# Mutating a minibinder against a Brachyspira PepSY-like protein

The target is a PepSY-like domain-containing protein from Brachyspira.

Target sequence: MQLSSIPQNAQNFIKQHFANVKVTFIERDWEDIEVYLENGTQIDFFPNGDWKEVKCYGNMPATILPANVMNTIRRTYPNAAIIKIEKQFTIFEIKLNNMMELYVDNNGQLLGQKWDD

Starting minibinder: SIVTVLKRALKELKFNPKAYIKRVRDDLKEAYKKTSDKEKKRALNALIALAKEAEKTGSKYLFKQLIKLLEFFIEFFEEKEKKQ

Here is the predicted structure of the unmutated complex.
């Protein structure tokens, strides 16, 4: 399926955060739209085009999460890279390359963290 | 304890989320009122917000996310109890 066949807001999200990265393929089912990029990034959208999850094993764009959430992650682990983010209503689940999993609310409050095994 | 409350909620939601979501929400609210621990209050507040939205919308996705968050906090608070 082609990029033009997914919701406009999903297209805009890809253009905004992953400019100049080509889409390799798109898979759709009743739960989500899965977009795969040539750099190995996977983006999951809800059927309505709202972003759900981003997996990026290198160079996760800093613009996807709210600035206050990014600040919390950087203060907690200044030398770790983000490899996965998932949006859970008013909460973000963040996985780092140091094997830590963080939950941060949309106000930037760290709710908890654990070793991600 | 918070872990006991969260484990009951998890069991009920895995069994029948629609039937138990009201009880889960109310039990989480009661646990919130009973604790003065800021960390527990923040966790419970997040769980309550998600439970309210899952109840309102009936969203299977939000029920799945609520279960994930319960599993996370059960493990989180169990680990803190072991370190004491």
């Amino acid at each position: 399926m082609q990029l033009s066949s997914i919701p406009q807001n999903a297209q805009n999200f890809i253009k905004q955060h992953f400019a100049n990265v080509k889409v390799t393929f798109i898979e759709r089912d009743w739960e989500d739209i899965e977009v795969y990029l040539e750099n190995g990034t996977q983006i999951d959208f809800f059927p309505n085009g709202d972003w759900k999850e981003v997996k990026c094993y290198g160079n996760m764009p800093a613009t996807i999460l709210p600035a206050n959430v990014m600040n919390t992650i950087r203060r907690t682990y200044p030398n770790a890279a983000i490899i996965k983010i998932e949006k859970q209503f008013t909460i973000f689940e963040i996985k780092l390359n140091n094997m830590m999993e963080l939950y941060v609310d949309n106000n930037g409050q760290l709710l908890g963290q654990k070793w991600d095994d | 304890s918070i872990v006991t409350v969260l484990k009951r909620a998890l069991k009920e939601l895995k069994f029948n989320p629609k039937a138990y979501i009201k009880r889960v929400r109310d039990d989480l609210k009661e646990a919130y009122k009973k604790t003065s621990d800021k960390e527990k209050k923040r966790a419970l507040n997040a769980l309550i917000a998600l439970a309210k939205e899952a109840e309102k919308t009936g969203s299977k996705y939000l029920f799945k996310q609520l279960i994930k968050l319960l599993e996370f906090f059960i493990e989180f608070f169990e680990e803190k109890e072991k370190k004491q």

Nothing here rests on measurement, as all structures and all effects on binding are predicted.

## Variant 1: L62E

For the L62E variant, the predicted strength of binding shrinks. Binder L62, on helix 4, only grazes target F89, yet with glutamate in its place the binder has no reliable position on the target. A charge is probably unwelcome beside this aromatic ring, even where the original contact is light. The starting design is kept.

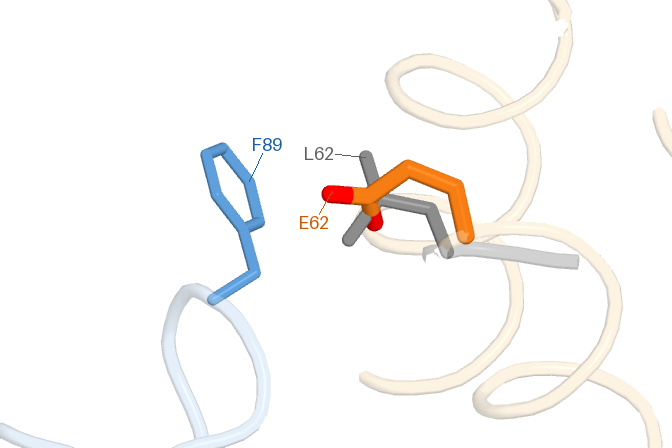
L62E beside target F89, with the old side chain in gray, the new one in orange and the target in blue. These views use one predicted model apiece and draw its polar contacts as dashes; the description keeps to bonds found in a majority of the models.

## Variant 2: E53M and F72L

If E53M and F72L are applied to the binder, binding is expected to go down. Binder E53, on helix 3, rests against target F89, while binder F72, on helix 4, covers the target's strand residues Y103, G112, Q113 and K114. The variant cannot be placed with confidence. Losing the broad ring is a plausible cause, though the pair does not separate the effects. Neither mutation is retained.

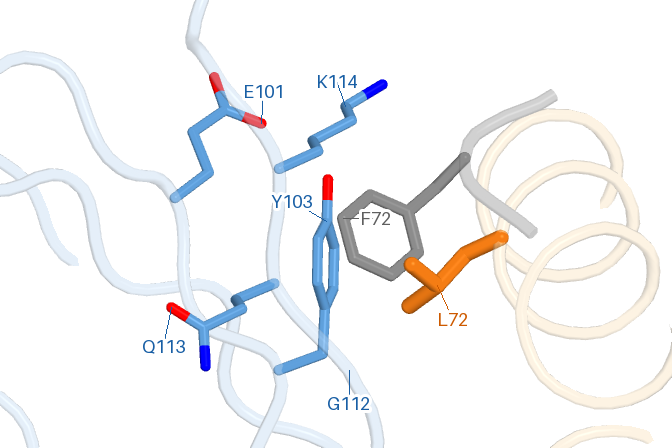
F72L with target E101, Y103, G112, Q113 and K114.

## Variant 3: E71K and F73L

Following E71K and F73L, the target is predicted to be bound better than by the starting design. Both mutations lie on helix 4, where position 71 has no lasting target contact with either charge. Binder F73 packs against target L111, whereas the smaller leucine only brushes it, and binder A46 on helix 3 now reaches L111 as well.

Less bulk may let helix 3 settle closer, but the charge reversal could also contribute. This becomes the best design so far.

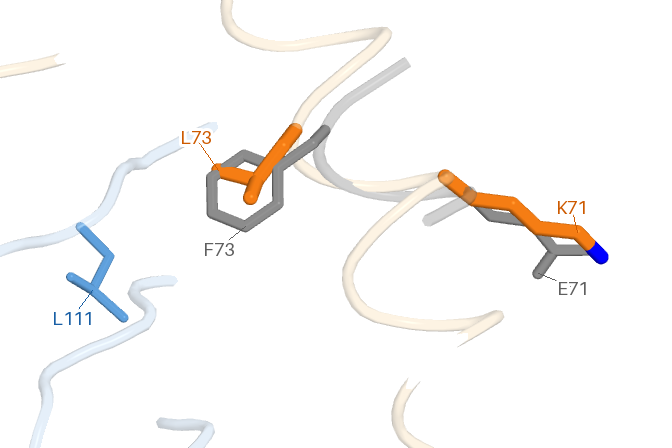
F73L and E71K with target L111.

## Variant 4: K68M and F76Y

The modelled affinity of the K68M and F76Y variant, set against the best design so far, comes out far behind. On helix 4, binder K68 forms salt bridges with target E86 and E93, and binder F76 lies over target G112 and Q113. No dependable complex emerges after the change. Methionine cannot pair with the acidic residues, which seems the likelier cost, although the added tyrosine hydroxyl may matter too. Both mutations are dropped.

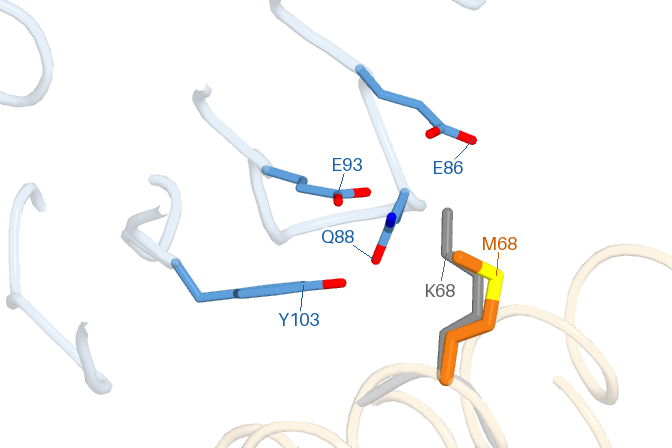
K68M, laid onto the earlier pose, with target E86, Q88, E93 and Y103.

## Variant 5: F72L

With F72L alone, the predicted interface is far worse than that of the best design so far. Binder F72 spans target E101, Y103, G112, Q113 and K114, and leucine leaves the binding mode unresolved. Glycine has no side chain, so target G112 probably offers a flat patch that a ring covers better than a short, branched group. Phenylalanine stays.

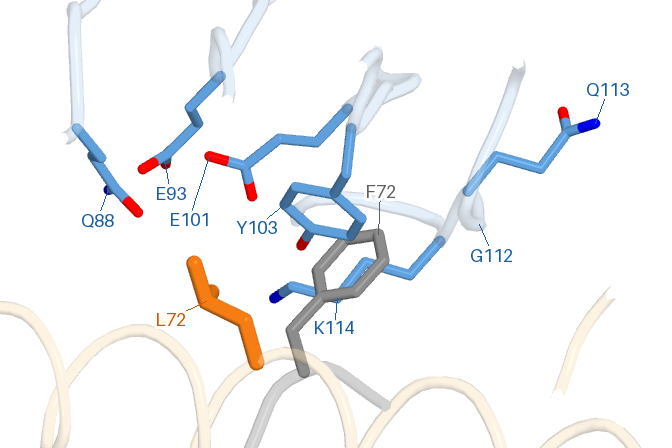
F72L among target E101, Y103, G112, Q113 and K114, with Q88 and E93 also drawn.

## Variant 6: R42E, L50I and L62E

R42E, L50I and L62E, when placed in the best design so far, shift computed binding sharply for the worse. On helix 3, binder R42 leans on target Q109 and hydrogen-bonds to the backbone of target L110, while binder L50 skims target Q88, F89 and I91. Binder L62 lightly touches the same F89.

The variant finds no convincing fit and is discarded. Glutamate cannot donate arginine's hydrogen bond, and L62E is already unfavorable alone, so the result says little about L50I.

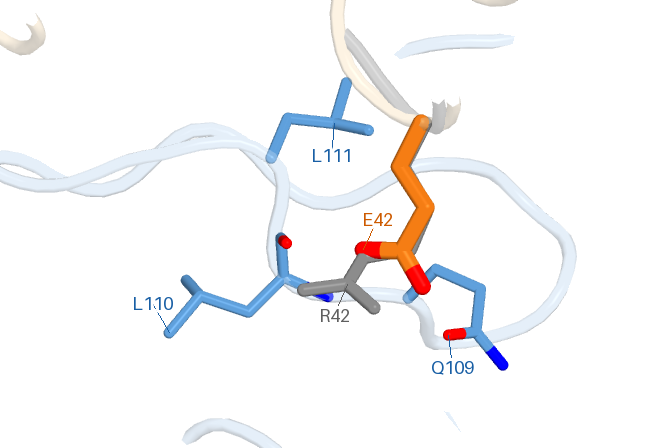
R42E, laid onto the earlier pose, with target Q109, L110 and L111.

## Variant 7: F72K

For the F72K variant, the expected strength of binding shrinks greatly. Lysine replaces the ring that covers target Y103, G112 and their neighbors, and the binder's placement becomes uncertain. It could in principle pair with target E101, but it would also sit near target K114 and has no flat face to offer. The patch appears to favor packing over added charge, and F72K is set aside.

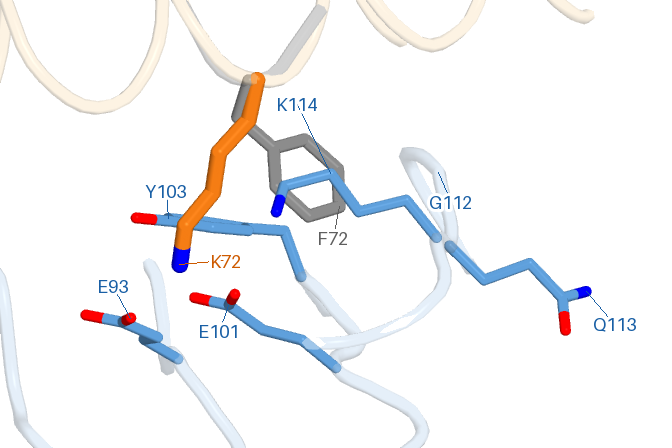
F72K, laid onto the earlier pose, with target E93, E101, Y103, G112, Q113 and K114.

## Variant 8: E53D and E75K

If E53D and E75K are applied to the binder, binding is predicted to go down steeply. Binder E53 contacts target F89, and binder E75, on helix 4, makes a salt bridge with target K114 while lying near the like-charged target D117. The variant yields no trustworthy arrangement. Lysine might suit D117, but it would likely repel K114, and the shorter aspartate may reach F89 less well. Neither mutation goes forward.

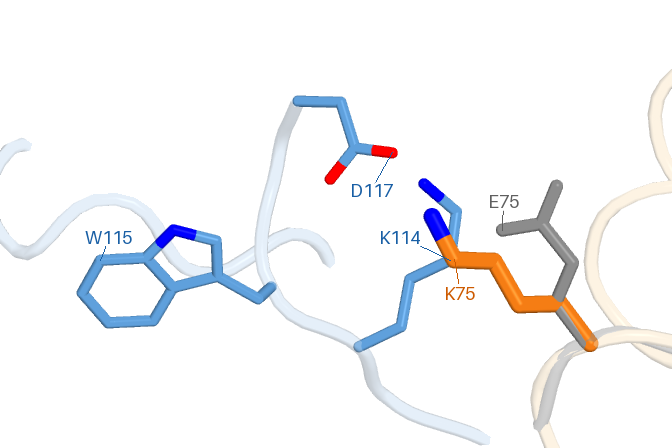
E75K, laid onto the earlier pose, with target K114, W115 and D117.

## Variant 9: E53Q, Y61K and Q65M

Following E53Q, Y61K and Q65M, the target is expected to be bound far worse than by the best design so far. On helix 4, binder Y61 packs against target F46 and K52 and hydrogen-bonds to target E86 and the K87 backbone. Binder Q65 hydrogen-bonds to target E86 and Q88, and binder E53 sits against target F89.

No well-defined complex remains, and the variant is dropped. Disrupting this polar network while removing a ring could account for that, though no single mutation can be blamed.

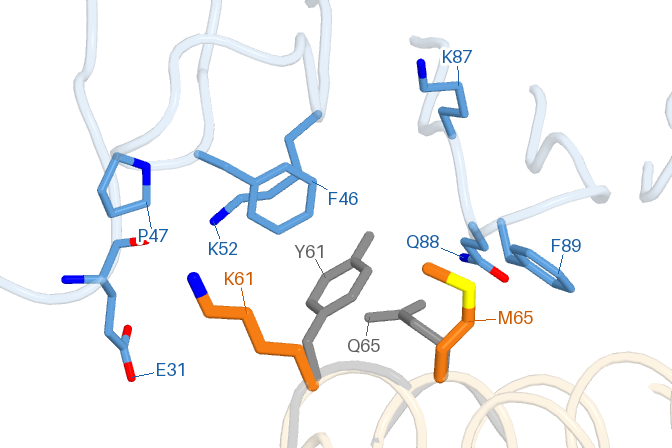
Y61K and Q65M, laid onto the earlier pose, with target residues including F46, K52, K87 and Q88.

## Variant 10: L69F

The predicted affinity of the L69F variant, set against the best design so far, comes out ahead. Binder L69, on helix 4, contacts target Y103. Phenylalanine keeps that contact and extends to target I91 and L111, so the larger ring seems to fill a hydrophobic patch on the strands that leucine only partly covers. L69F is carried forward.

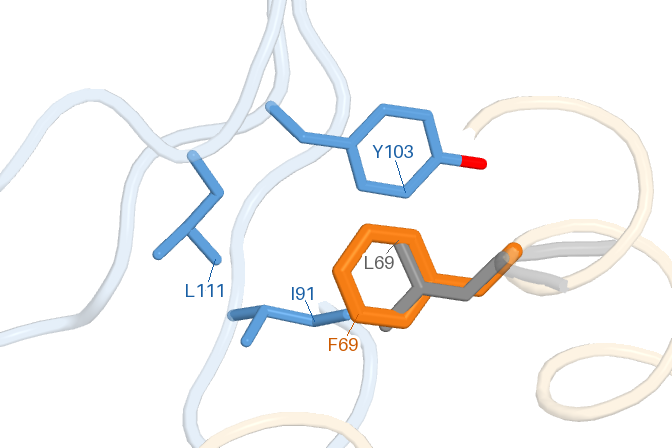
L69F with target I91, Y103 and L111.

## Variant 11: E53L and F72M

With E53L and F72M, the modelled interface is far poorer than that of the best design so far. Beforehand, binder E53 meets target F89 and binder F72 covers the surface around target Y103 and G112. Afterwards, the binder cannot be reliably located. Flexible methionine may be a poor substitute for a rigid ring despite being hydrophobic, although E53L could share the responsibility. Both are rejected.

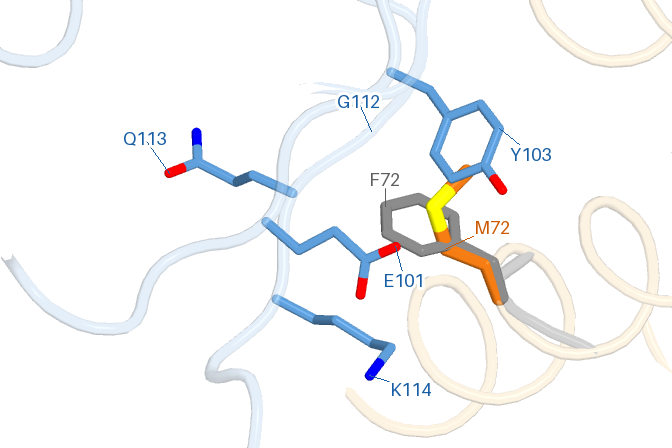
F72M, laid onto the earlier pose, with target E101, Y103, G112, Q113 and K114.

## Variant 12: Q65D

Q65D, when placed in the best design so far, favorably shifts predicted binding. Binder Q65 both hydrogen-bonds to and packs against target Q88. Aspartate keeps only the packing and brings a negative charge close to target E86. Meanwhile, binder Y61 gives up its contact with target K52 and its hydrogen bonds to target E86 and the K87 backbone, bonding instead to the backbone of target E31.

These contacts do not readily explain the gain, though the rearrangement around binder Y61 may play a part. Q65D is kept.

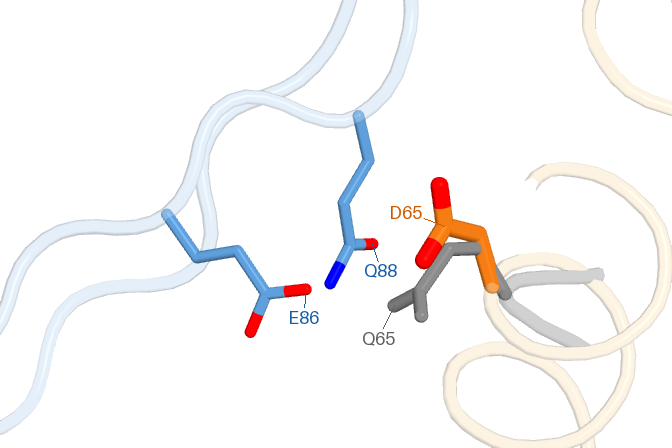
Q65D with target E86 and Q88.

## Variant 13: L50I, E75D and F76V

For the L50I, E75D and F76V variant, the computed strength of binding grows. Isoleucine at binder position 50 keeps leucine's contact with target F89 and adds target I91, and binder L62 now also packs against F89. Binder D75 preserves the salt bridge to target K114 without lying close to target D117. Binder V76 contacts K114, where phenylalanine lay over target G112 and Q113.

Fuller hydrophobic packing and reduced repulsion are both plausible contributors. The mutations go forward together.

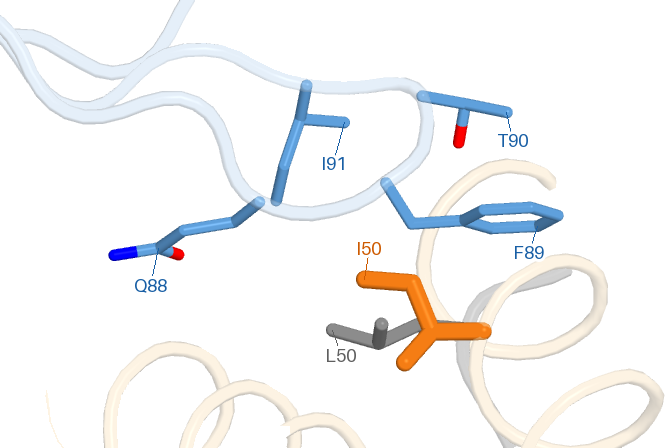
L50I with target Q88, F89, T90 and I91.

## Variant 14: F72W

If F72W is applied to the binder, binding is expected to fall a long way. Tryptophan touches the same target residues as phenylalanine and adds a hydrogen bond to target E101. Elsewhere, binder R42 loses a hydrogen bond to target Q109, and binder K60 loses a salt bridge to target E31. The larger ring may disturb how the binder sits, but the contacts hardly account for so large a drop. Binder F72 remains.

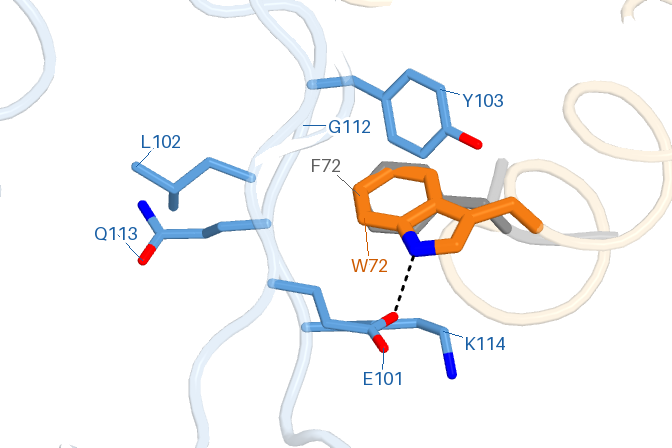
F72W with target E101, L102, Y103, G112, Q113 and K114.

## Variant 15: Y61Q

Following Y61Q, the target is predicted to be bound about as well as by the best design so far. Glutamine still rests on target F46 but lacks tyrosine's hydrogen bond to the backbone of target E31, and the salt bridge from binder K60 to E31 disappears. Neither those links nor a ring at position 61 appears essential in this design. With no clear gain, tyrosine stays.

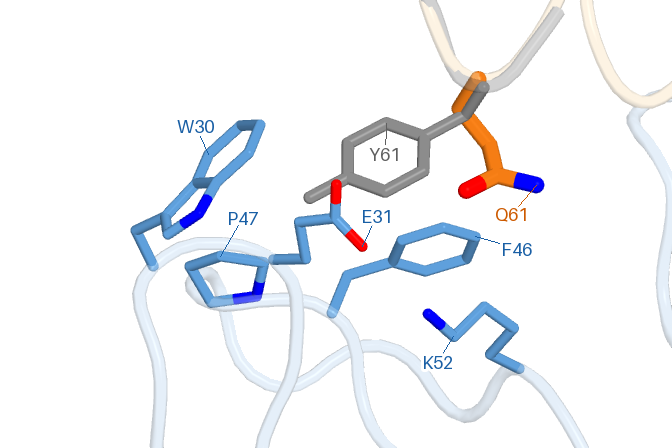
Y61Q with target W30, E31, F46, P47 and K52.

## Variant 16: F72L

The computed affinity of the F72L variant, set against the best design so far, comes out far behind. Binder F72 still stretches from target E101 and Y103 across G112, Q113 and K114, and leucine again leaves the binder without a settled position. The mutations adopted in between, including the nearby binder F69, apparently cannot make up for this ring. F72L is not kept.

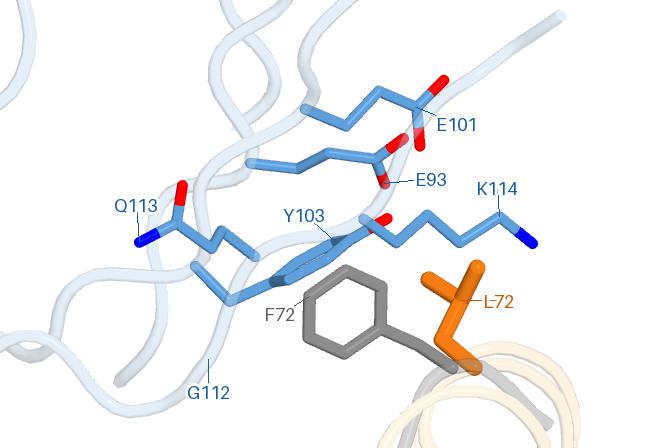
F72L with target E93, E101, Y103, G112, Q113 and K114.

## Variant 17: R25I, E39D and A43V

With R25I, E39D and A43V, the predicted interface is about equal to that of the best design so far. Binder positions 25, on helix 2, and 39, on helix 3, have no persistent target contact before or after. Valine at position 43 turns alanine's glancing touch on target L111 into packing, and binder R42 also reaches L111, while the salt bridge between binder K60 and target E31 is lost. The extra packing brings no clear net benefit, so the mutations are left out.

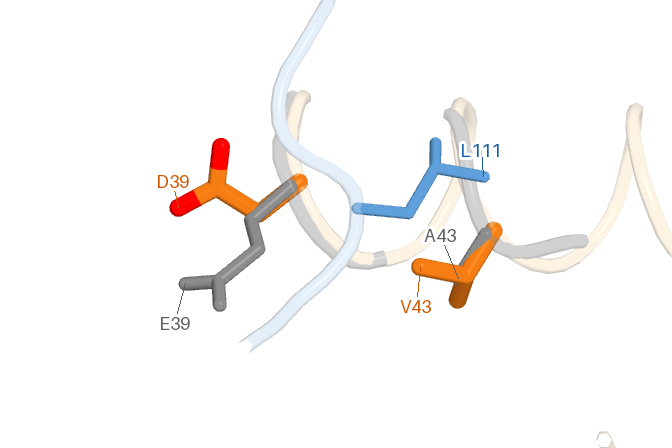
A43V and E39D with target L111.

## Variant 18: A19K, A49I and K52T

A19K, A49I and K52T, when placed in the best design so far, shift modelled binding for the better. Binder A49, on helix 3, only just reaches target F89 and T90, whereas isoleucine packs against T90. Binder positions 19, on helix 2, and 52, on helix 3, make no consistent contact in either form. Binder A46 gains packing against target L111, binder I50 loses it against target F89, and binder K60 loses its salt bridge to target E31.

Better coverage of the target loop by binder I49 is the most direct explanation, but it is not tested alone. All three mutations are adopted.

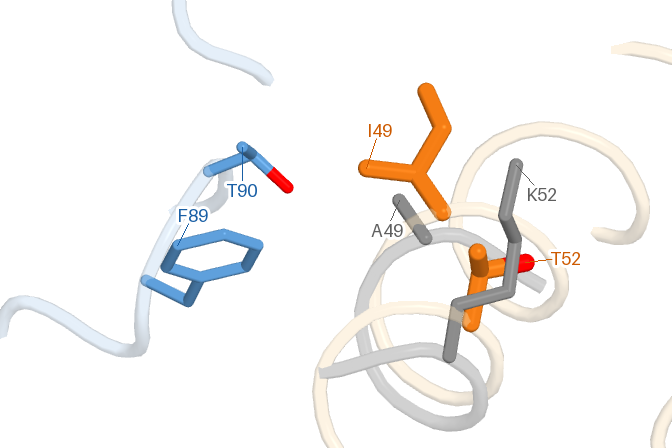
A49I and K52T with target F89 and T90.

## Variant 19: L62F, F69W and L73T

For the L62F, F69W and L73T variant, the predicted strength of binding shrinks drastically. Before the change, binder L62 meets target F89, binder F69 covers target I91, Y103 and L111, and binder L73 brushes L111.

The variant docks differently, with binder F62 on target Y57, I83 and M99, binder W69 on target Y36, G40, T41 and Q42, and binder T73 on target F25. Added bulk and a polar threonine may together spoil the fit of helix 4 at its former site. The variant is discarded.

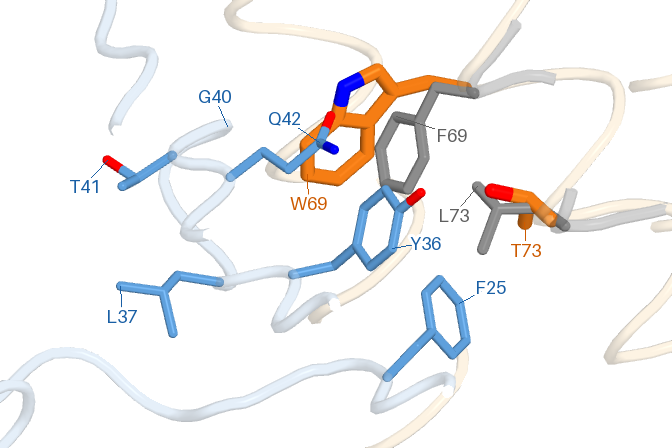
F69W and L73T, with the old binder laid onto the new pose, beside target F25, Y36, L37, G40, T41 and Q42.

## The final design

The best design overall is variant 18, which carries A19K, A49I, L50I, K52T, Q65D, L69F, E71K, F73L, E75D and F76V. It is predicted to bind far better than the starting design, and its interface is modelled with confidence.

Final sequence: SIVTVLKRALKELKFNPKKYIKRVRDDLKEAYKKTSDKEKKRALNALIIIATEAEKTGSKYLFKDLIKFLKFLIDVFEEKEKKQ

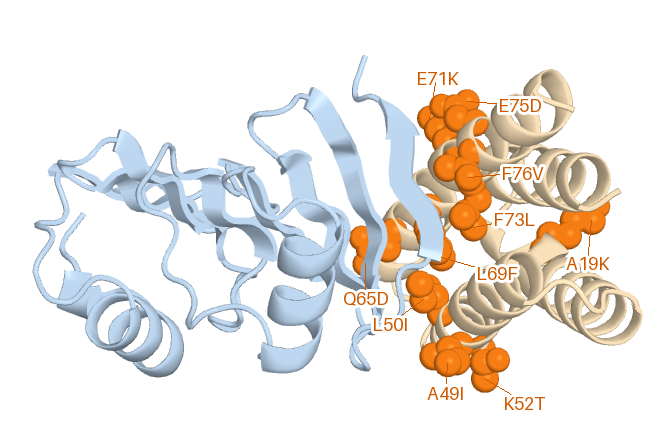
The whole final complex, with the target in pale blue, the binder in pale orange and the side chains that differ from the start as orange spheres.

## What this target wants from a binder

The predictions favor phenylalanines on helix 4 lying against the target's strands. Binder F69 covers target I91, Y103 and L111, and binder F72 covers target E101, Y103 and G112 through K114. Position 72 is demanding: leucine, lysine and tryptophan each fare far worse alone, as does methionine alongside E53L.

Around these rings, the favored designs match the target's charges, with binder K68 facing target E86 and E93 and an acidic binder residue at 75 facing target K114. They also place aliphatic side chains along target F89, T90 and I91, supplied respectively by binder L62, I49 and I50. Much of this evidence comes from combined mutations, as does the tolerance for smaller hydrophobic residues at binder positions 73 and 76. Binder position 65 does better with aspartate than glutamine, for unclear reasons, and position 61 accepts tyrosine or glutamine.

The predictions argue most directly against replacing binder F72 or putting glutamate at position 62. Combinations that neutralize binder K68, reverse the charge at 42 or 75, replace E53, or enlarge 62 and 69 while making 73 polar also fare poorly, although the share of each mutation is unknown.